# Side-Chain Substitutions in a Minibinder against (d)CMP Kinase

The target is (d)CMP kinase from the Parcubacteria group, and the chain shown may be one domain of it.

Target sequence: MNKRIAIIGISGSGKSTLSRKIAEKTRLPLFHMDTLYWKANWQAVPESEYLKAHELLVGRSEWIIEGYIDGKMANRLKNTDLVIYLDYSGFRCVWQLILRRLKYDKKNRPELPKEALERLKPSFFWMVLKGGERMGIEEAISNGNPTNLKRFYSYKQLKQFLAKEF

Starting binder, a minibinder of 82 residues: EDDFEELLEEAAEKTKSPKAKKFFRKFLALYKKFKANGGHVDDDELDEYDELFEEGGNLSEKEKAELFDALYKLMKDYLYDQ

Here is the predicted structure of the unmutated complex.
Amino acid sequence: MNKRIAIIGISGSGKSTLSRKIAEKTRLPLFHMDTLYWKANWQAVPESEYLKAHELLVGRSEWIIEGYIDGKMANRLKNTDLVIYLDYSGFRCVWQLILRRLKYDKKNRPELPKEALERLKPSFFWMVLKGGERMGIEEAISNGNPTNLKRFYSYKQLKQFLAKEF
Amino acid sequence: EDDFEELLEEAAEKTKSPKAKKFFRKFLALYKKFKANGGHVDDDELDEYDELFEEGGNLSEKEKAELFDALYKLMKDYLYDQ
Repeated sequence: MNKRIAIIGISGSGKSTLSRKIAEKTRLPLFHMDTLYWKANWQAVPESEYLKAHELLVGRSEWIIEGYIDGKMANRLKNTDLVIYLDYSGFRCVWQLILRRLKYDKKNRPELPKEALERLKPSFFWMVLKGGERMGIEEAISNGNPTNLKRFYSYKQLKQFLAKEF
Repeated sequence: EDDFEELLEEAAEKTKSPKAKKFFRKFLALYKKFKANGGHVDDDELDEYDELFEEGGNLSEKEKAELFDALYKLMKDYLYDQ
């Protein structure tokens, strides 16, 4: 029985959607790294505070943690029963980010929040494609050396796994 | 006619790379399917485009920047102008 499940992948890979589906089936508590990262005023918390909050979360007995990871957070992967890595191509992930933004921001708003505008800029899509997030994930895997890592390069592979395991 | 379609066609005409021209036209076809499907392409369907997405990874930084400038303009117009 998996009690600690890490869901990782670059922006646009579908981690959040998958994590909600798994949480629904397993009844495990679900945590999103973005909720630890942003204060209510859309300012990022200091890195030391972010890393401390993450360490406390990983120390719990049961969890699904989805979201950002790098080499400084490898303890997440050391203490997991299952790591699901959505290892899709960068352009597939950028495409999904575009679709999500077009659907999410369908309502006409004359002024968007600064954070939403930053995520629409070419620099954000470029950041996704440069592989910095992927490099951080691979560093975390190397440092954490998880015993049960499932890496998926397509939705077909993921779908077959989910049908078998859940 | 869609401004994003014109931008992609213009980028395809300006680039000297046959690879970039082919990619831009294929990416335009996927965008047209997105619009025709009411803003959705199934995850199973996206698997069929993995070759296209790999071709995009082979583009130069300049070629990627041209594509993303076009995407940004379209998304900005779509979000602000009705």

The structures and binding effects described here are all computed predictions; none has been measured.

## Y31M

The first round replaces Y31, in the binder's second helix, with methionine. In the parent sequence, here the starting binder, Y31 lies against W95 of the target.

Affinity annotation (Y31M): no predicted departure from the parent sequence, which is kept. M31 still packs against W95. Elsewhere the binder's L79 gains a contact with target L102, while D43 loses a backbone hydrogen bond to R92, and K64 and F68 both leave F91. Methionine is also hydrophobic, which probably explains why the exchange costs so little.

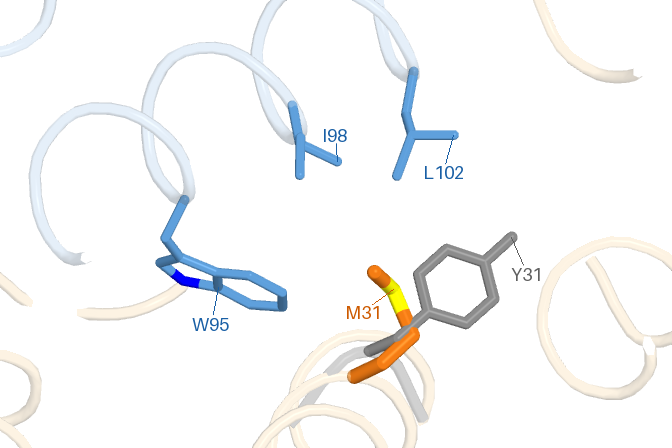
Close-up of Y31M, with the old side chain in gray, the new one in orange and target residues W95, I98 and L102 in blue. Throughout, dashed lines are the polar contacts of just the one model drawn; the description keeps to bonds found in a majority of the models.

## L71D

L71 sits in the binder's fourth helix, where its side chain packs on target I98. This round puts aspartate there.

L71D is predicted to render the binder less potent at binding the target, and the parent sequence is retained. The model does not place the variant reliably, so no new contacts can be read from it. A likely reason is that a negative charge is a poor substitute for a greasy side chain facing isoleucine.

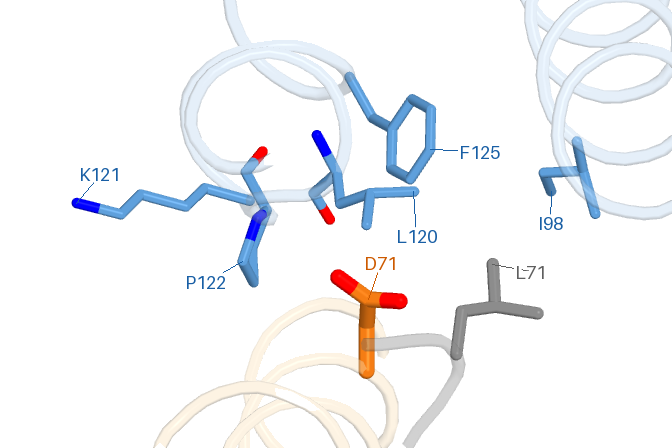
Close-up of L71D, the variant laid onto the earlier design's pose, with target residues I98, L120, K121, P122 and F125.

## F53V/L79N

Two substitutions arrive together. F53, in the third helix, packs on F91, R92 and W95 of the target and becomes valine. L79, near the end of the fourth helix, touches target D105 and L120 and becomes asparagine.

The predicted effect of F53V/L79N on binding is detrimental, and neither change is carried forward. The interface of the variant is not modelled with confidence. Valine is smaller than phenylalanine and has no ring, and asparagine is polar where leucine is not; either could contribute, and this round cannot divide the loss between them.

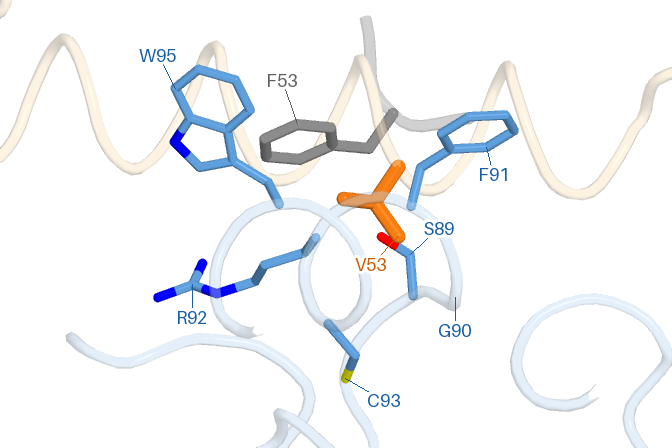
Close-up of F53V, the variant laid onto the earlier design's pose, with target residues S89, G90, F91, R92, C93 and W95.

## Y80F

Y80 lies close to the binder's C-terminus, in the fourth helix, and has no lasting contact with the target. Phenylalanine removes its hydroxyl group and keeps the ring.

Engagement of the target by the Y80F variant is predicted to persist unchanged, and the parent sequence stays in place. F80 makes only a marginal contact with target K106, while the binder's F68 loses its contacts with F91 and V94. Since the original tyrosine has no steady partner, its hydroxyl probably has little to contribute.

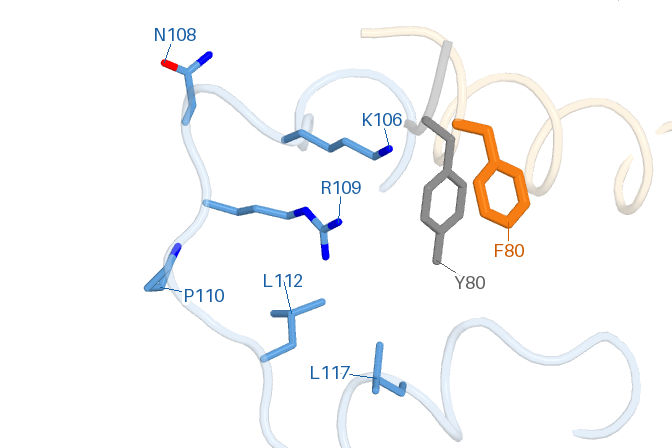
Close-up of Y80F, with target residues K106, N108, R109, P110, L112 and L117.

## L30A

L30, in the second helix, is another of the binder residues that pack on target W95. Alanine shortens it to a single methyl group.

With L30A installed, the binder is expected to prove an inferior binder, so leucine remains. No dependable pose emerges for the variant. The likely cost is hydrophobic bulk: alanine has much less surface to offer the large tryptophan.

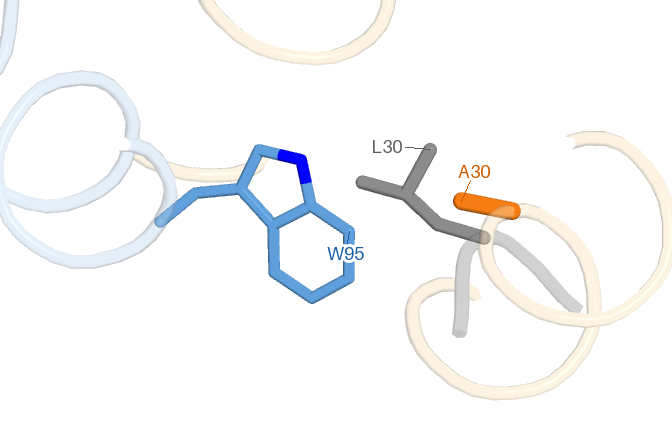
Close-up of L30A, the variant laid onto the earlier design's pose, with target residue W95.

## Y31L

The next round returns to position 31 and its contact with target W95, this time with leucine.

Affinity annotation (Y31L): no predicted departure from the parent sequence, which again stands. L31 keeps the contact with W95, and the binder's Y80 picks up one with target L120. Together with Y31M, this suggests that the position needs a sizeable hydrophobic side chain more than it needs an aromatic ring or a hydroxyl.

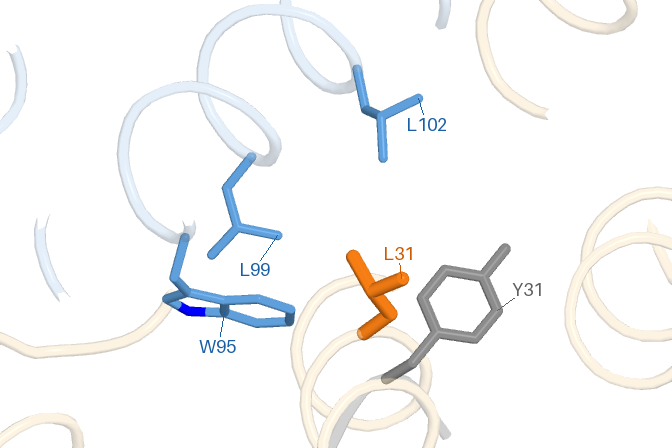
Close-up of Y31L, with target residues W95, L99 and L102.

## Y72H

Y72, in the fourth helix, packs on K121 and P122 of the target. Histidine is smaller and more polar, though still aromatic.

Y72H is predicted to render the binder more potent at binding the target, and H72 joins the parent sequence. The contacts do not explain the gain. H72 keeps P122 but gives up K121, and the binder's K64 no longer packs on F91, so the list of contacts grows shorter while the prediction improves.

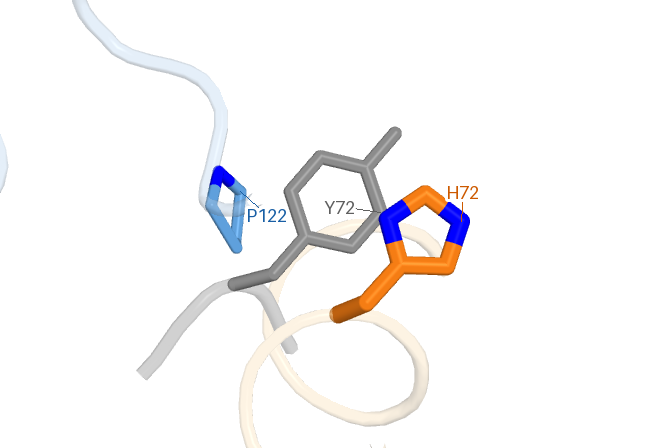
Close-up of Y72H, the old binder laid onto the new pose, with target residue P122.

## G56V

G56 is in the third helix. Having no side chain, it makes only slight contact with target F91. Valine adds a small, branched hydrophobic group.

The predicted effect of G56V on binding is favorable, and by a large margin; V56 is carried forward. It packs on F91, and the binder settles into a shifted pose. There, F4 of the first helix reaches W95 and L102, and the backbone of G39 hydrogen-bonds to K103. In exchange, F23 leaves F91, D43 loses its backbone hydrogen bond to R92, and D44 leaves Y155. The added hydrophobic contact probably helps, but its share cannot be separated from that of the new pose.

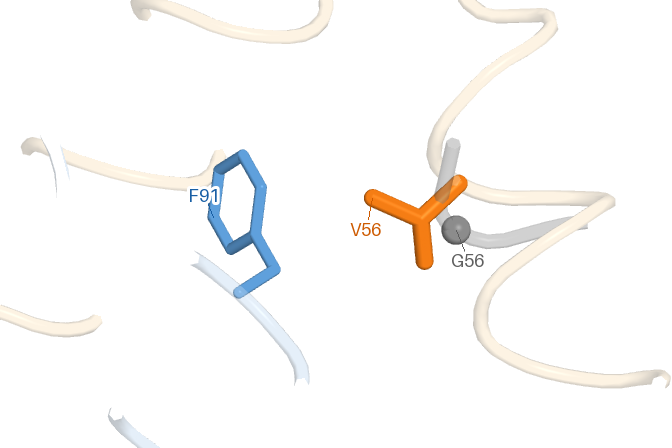
Close-up of G56V, the old binder laid onto the new pose, with target residue F91.

## G39Y

G39 lies in a loop of the binder and meets the target through its backbone, which hydrogen-bonds to K103. Tyrosine gives this position a large side chain.

Engagement of the target by the G39Y variant is predicted to persist unchanged, and the parent sequence keeps its glycine. Y39 packs on L102, K103 and N108, and the binder's Y78 gains a hydrogen bond to D105. The backbone bond from position 39 is lost, however, as is one from H40 to K103. New packing and lost hydrogen bonds may roughly cancel.

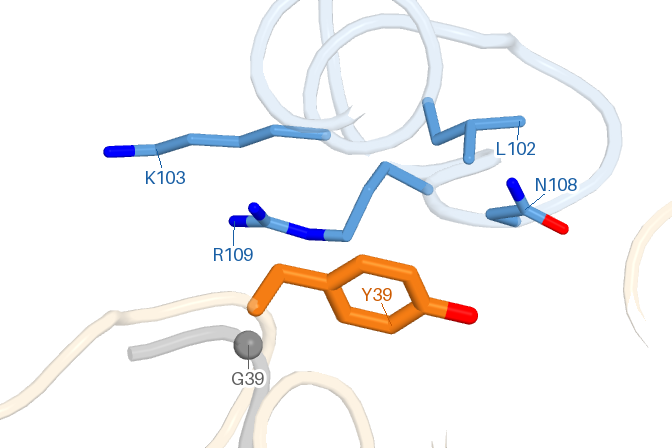
Close-up of G39Y, with target residues L102, K103, N108 and R109.

## K76Q

K76, in the fourth helix, only grazes target P122. Glutamine removes its positive charge.

With K76Q installed, the binder is expected to prove an equivalent binder, and lysine is kept. Q76 packs more fully on P122, and the binder's Y78 gains a hydrogen bond to D105, yet neither contact brings a predicted improvement. The charge at position 76 seems to matter little, perhaps because lysine had so slight a contact to begin with.

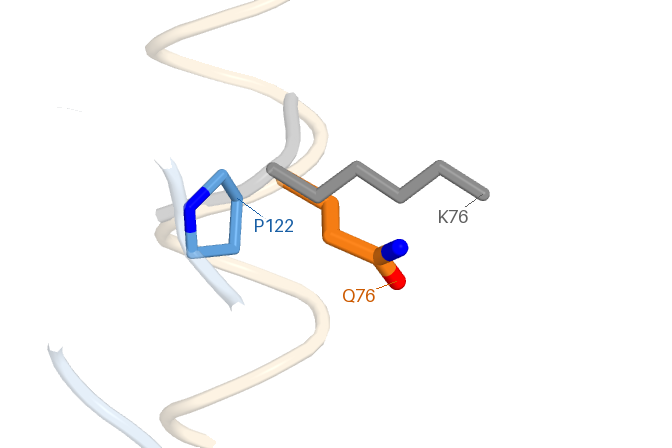
Close-up of K76Q, with target residue P122.

## F4E

F4, in the first helix, now packs on W95, I98 and L102 of the target. Glutamate replaces its ring with a negatively charged chain.

Affinity annotation (F4E): a large predicted decline from the parent sequence, which is retained. The variant has no trustworthy pose. The probable reason is the loss of a hydrophobic ring among hydrophobic partners, with a charge left in its place.

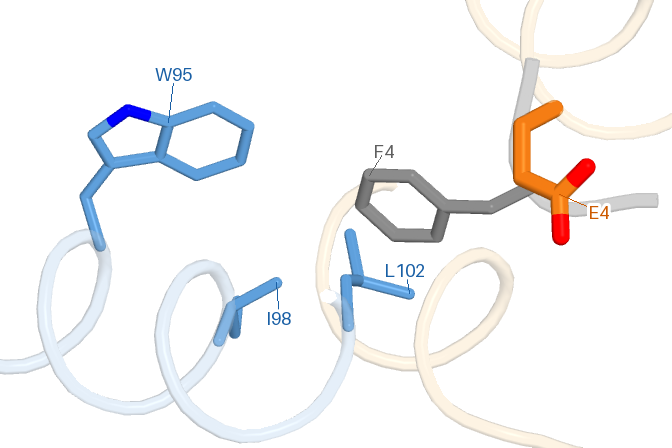
Close-up of F4E, with target residues W95, I98 and L102.

## G39Y/Y49Q

Tyrosine is tried again at loop position 39, where the glycine backbone hydrogen-bonds to target K103. This time it comes with a change in the third helix: Y49, which packs on R92, W95 and Q96 and hydrogen-bonds to W95, becomes glutamine.

G39Y/Y49Q is predicted to render the binder more potent at binding the target, and both substitutions enter the parent sequence. Y39 packs on K103, K106 and K107, and Q49 hydrogen-bonds to R92. The binder's D2 forms a salt bridge with K106, and M75 moves from F125 to P122 and W126. H40 loses its bond to K103, and F68 leaves F91. G39Y alone made no predicted difference in this same parent, so the gain seems to depend on Y49Q or on the pairing; Y49Q was not tested by itself.

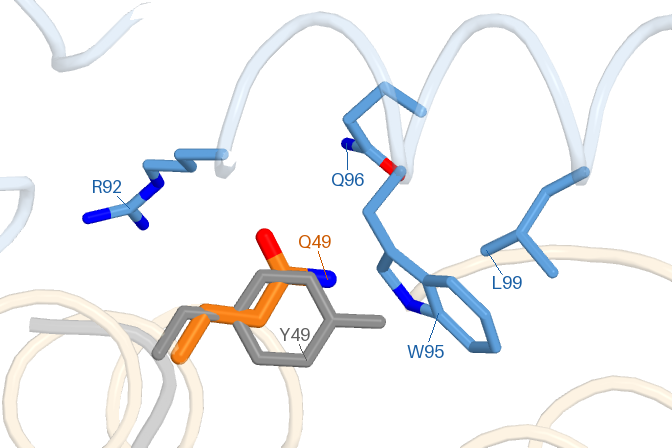
Close-up of Y49Q, with target residues R92, W95, Q96 and L99.

## L79Q

L79, in the fourth helix, packs on target P122 in the current parent. Glutamine is similar in length but polar.

The predicted effect of L79Q on binding is neutral, and leucine stays. The side chain leaves P122, while the backbone at position 79 hydrogen-bonds to R101. The binder's F68 returns to F91 and Y80 reaches P122, but Y31 loses W95. These exchanges may balance, which would suggest that this end of the helix tolerates a polar residue.

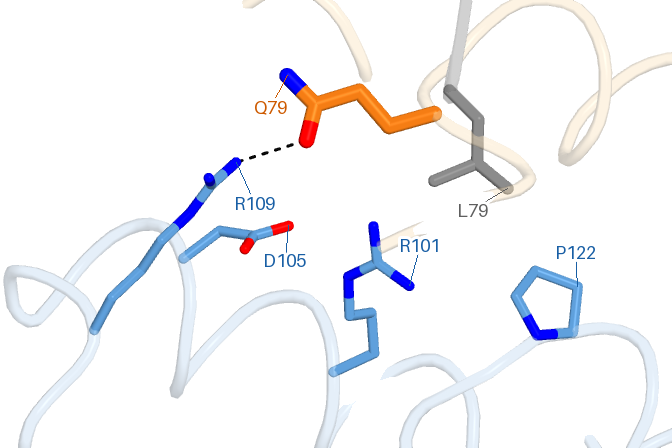
Close-up of L79Q, with target residues R101, D105, R109 and P122.

## F4P

Position 4 is revisited with proline in place of the phenylalanine that packs on target W95, I98 and L102.

Engagement of the target by the F4P variant is predicted to wane sharply, and F4 is kept. P4 holds on to L102 only. The binder's M75 gains F125 and L79 gains I98, but D2 loses its salt bridge with K106, Y39 leaves K107, and Q49 no longer bonds to R92. As with glutamate, the missing aromatic ring is the likeliest cause.

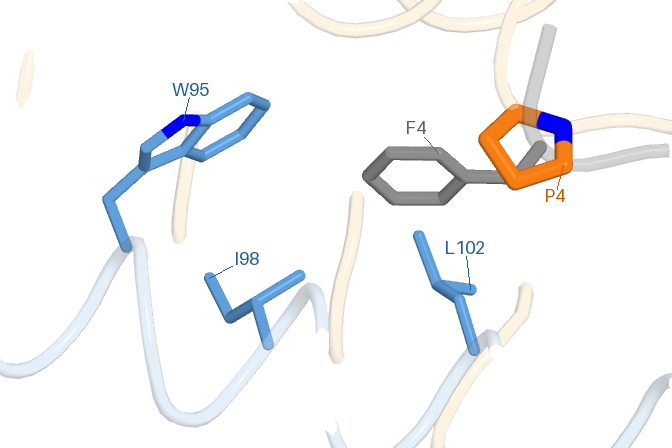
Close-up of F4P, with target residues W95, I98 and L102.

## F4V/F53I

This round changes two phenylalanines at once. F4 becomes valine, and F53, which packs on F91, R92 and W95 of the target, becomes isoleucine.

With F4V/F53I installed, the binder is expected to prove a far inferior binder, and both phenylalanines remain. The variant's contacts cannot be read with confidence. Both replacements are hydrophobic, so greasiness alone is apparently not enough; the loss of two rings is a plausible cause, though the share of each is unknown.

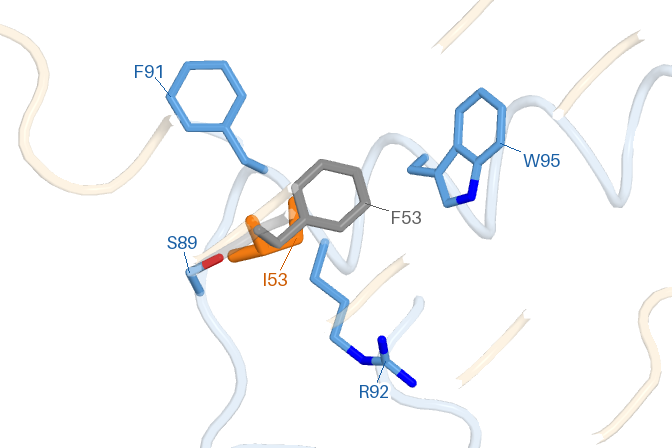
Close-up of F53I, with target residues S89, F91, R92 and W95.

## D43E

D43, in the third helix, packs on target Y155 and hydrogen-bonds to it. Glutamate keeps the negative charge on a longer side chain.

Affinity annotation (D43E): no predicted departure from the parent sequence, which keeps its aspartate. E43 preserves both contacts with Y155 and adds a salt bridge with K21, while the binder's D2 loses its own with K106. One salt bridge gained for one lost may explain the even result.

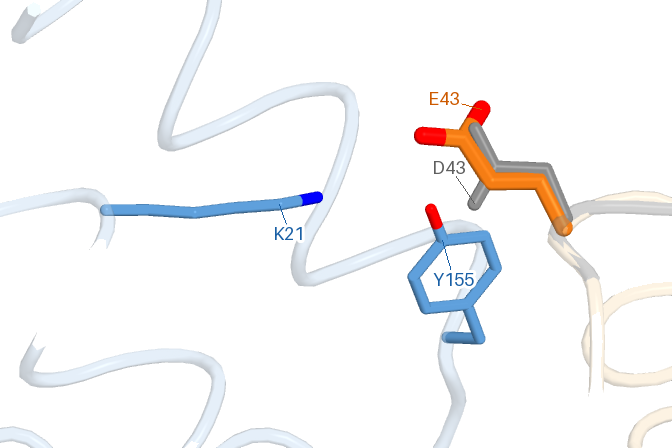
Close-up of D43E, with target residues K21 and Y155.

## F53M

The last round tests position 53 alone, exchanging the phenylalanine that packs on target F91, R92 and W95 for methionine.

F53M is predicted to render the binder less potent at binding the target, and F53 is retained. M53 still packs on F91 and R92 but gives up W95. The binder's F27 and F68 gain F91, and M75 gains F125, while D2 loses K106, Y39 loses K107 and Q49 loses R92. A flexible, non-aromatic chain probably replaces the ring poorly here.

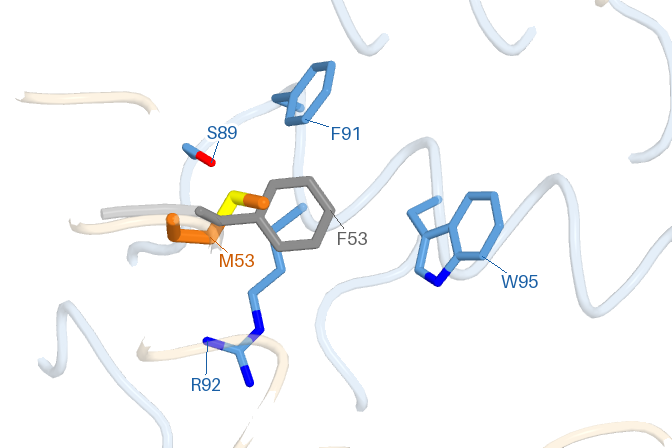
Close-up of F53M, with target residues S89, F91, R92 and W95.

The best design overall is therefore the parent sequence of this last round, which carries G39Y, Y49Q, G56V and Y72H. It is predicted to bind far better than the starting binder.

Final binder: EDDFEELLEEAAEKTKSPKAKKFFRKFLALYKKFKANGYHVDDDELDEQDELFEEVGNLSEKEKAELFDALHKLMKDYLYDQ

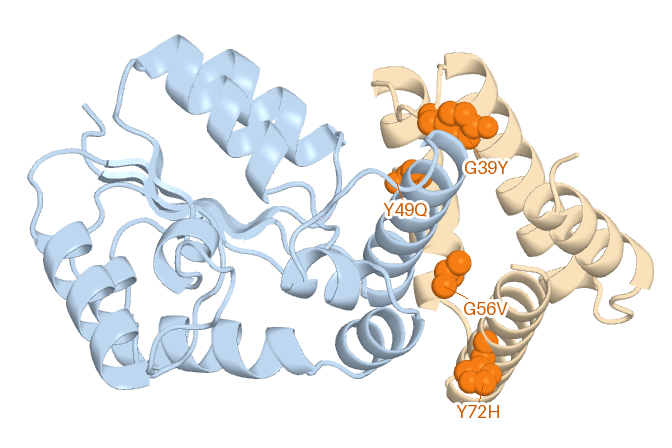
The whole final complex, with the target in pale blue, the binder in pale orange and the side chains that differ from the start as orange spheres.

## What this target wants from a binder

The predictions favor a hydrophobic core built around the target's F91, W95, I98 and L102. Binder positions 4 and 53 call for phenylalanine. At position 4, glutamate and proline each bring a large predicted loss; at position 53, methionine alone is worse, and valine and isoleucine appear only in losing pairs. Position 30 needs more bulk than alanine, position 71 should not carry aspartate, and position 56 benefits from valine against F91. Position 31 is more forgiving, accepting tyrosine, methionine or leucine.

Around this core the target is rich in lysine and arginine, which suits acidic and polar partners. In the final model, D2 pairs with K106, D47 with K159 and D50 with R92, although none of these three was tested by substitution. Position 43 accepts either acid. Glutamine at 49 and tyrosine at 39 are favored together, with their separate shares unresolved, and histidine at 72 is favored for reasons the contacts do not show.

What to avoid, on these predictions, is placing charge in the hydrophobic core or trimming its large side chains. Positions 76, 79 and 80 appear to offer more freedom, since the single changes tried there left predicted binding about the same.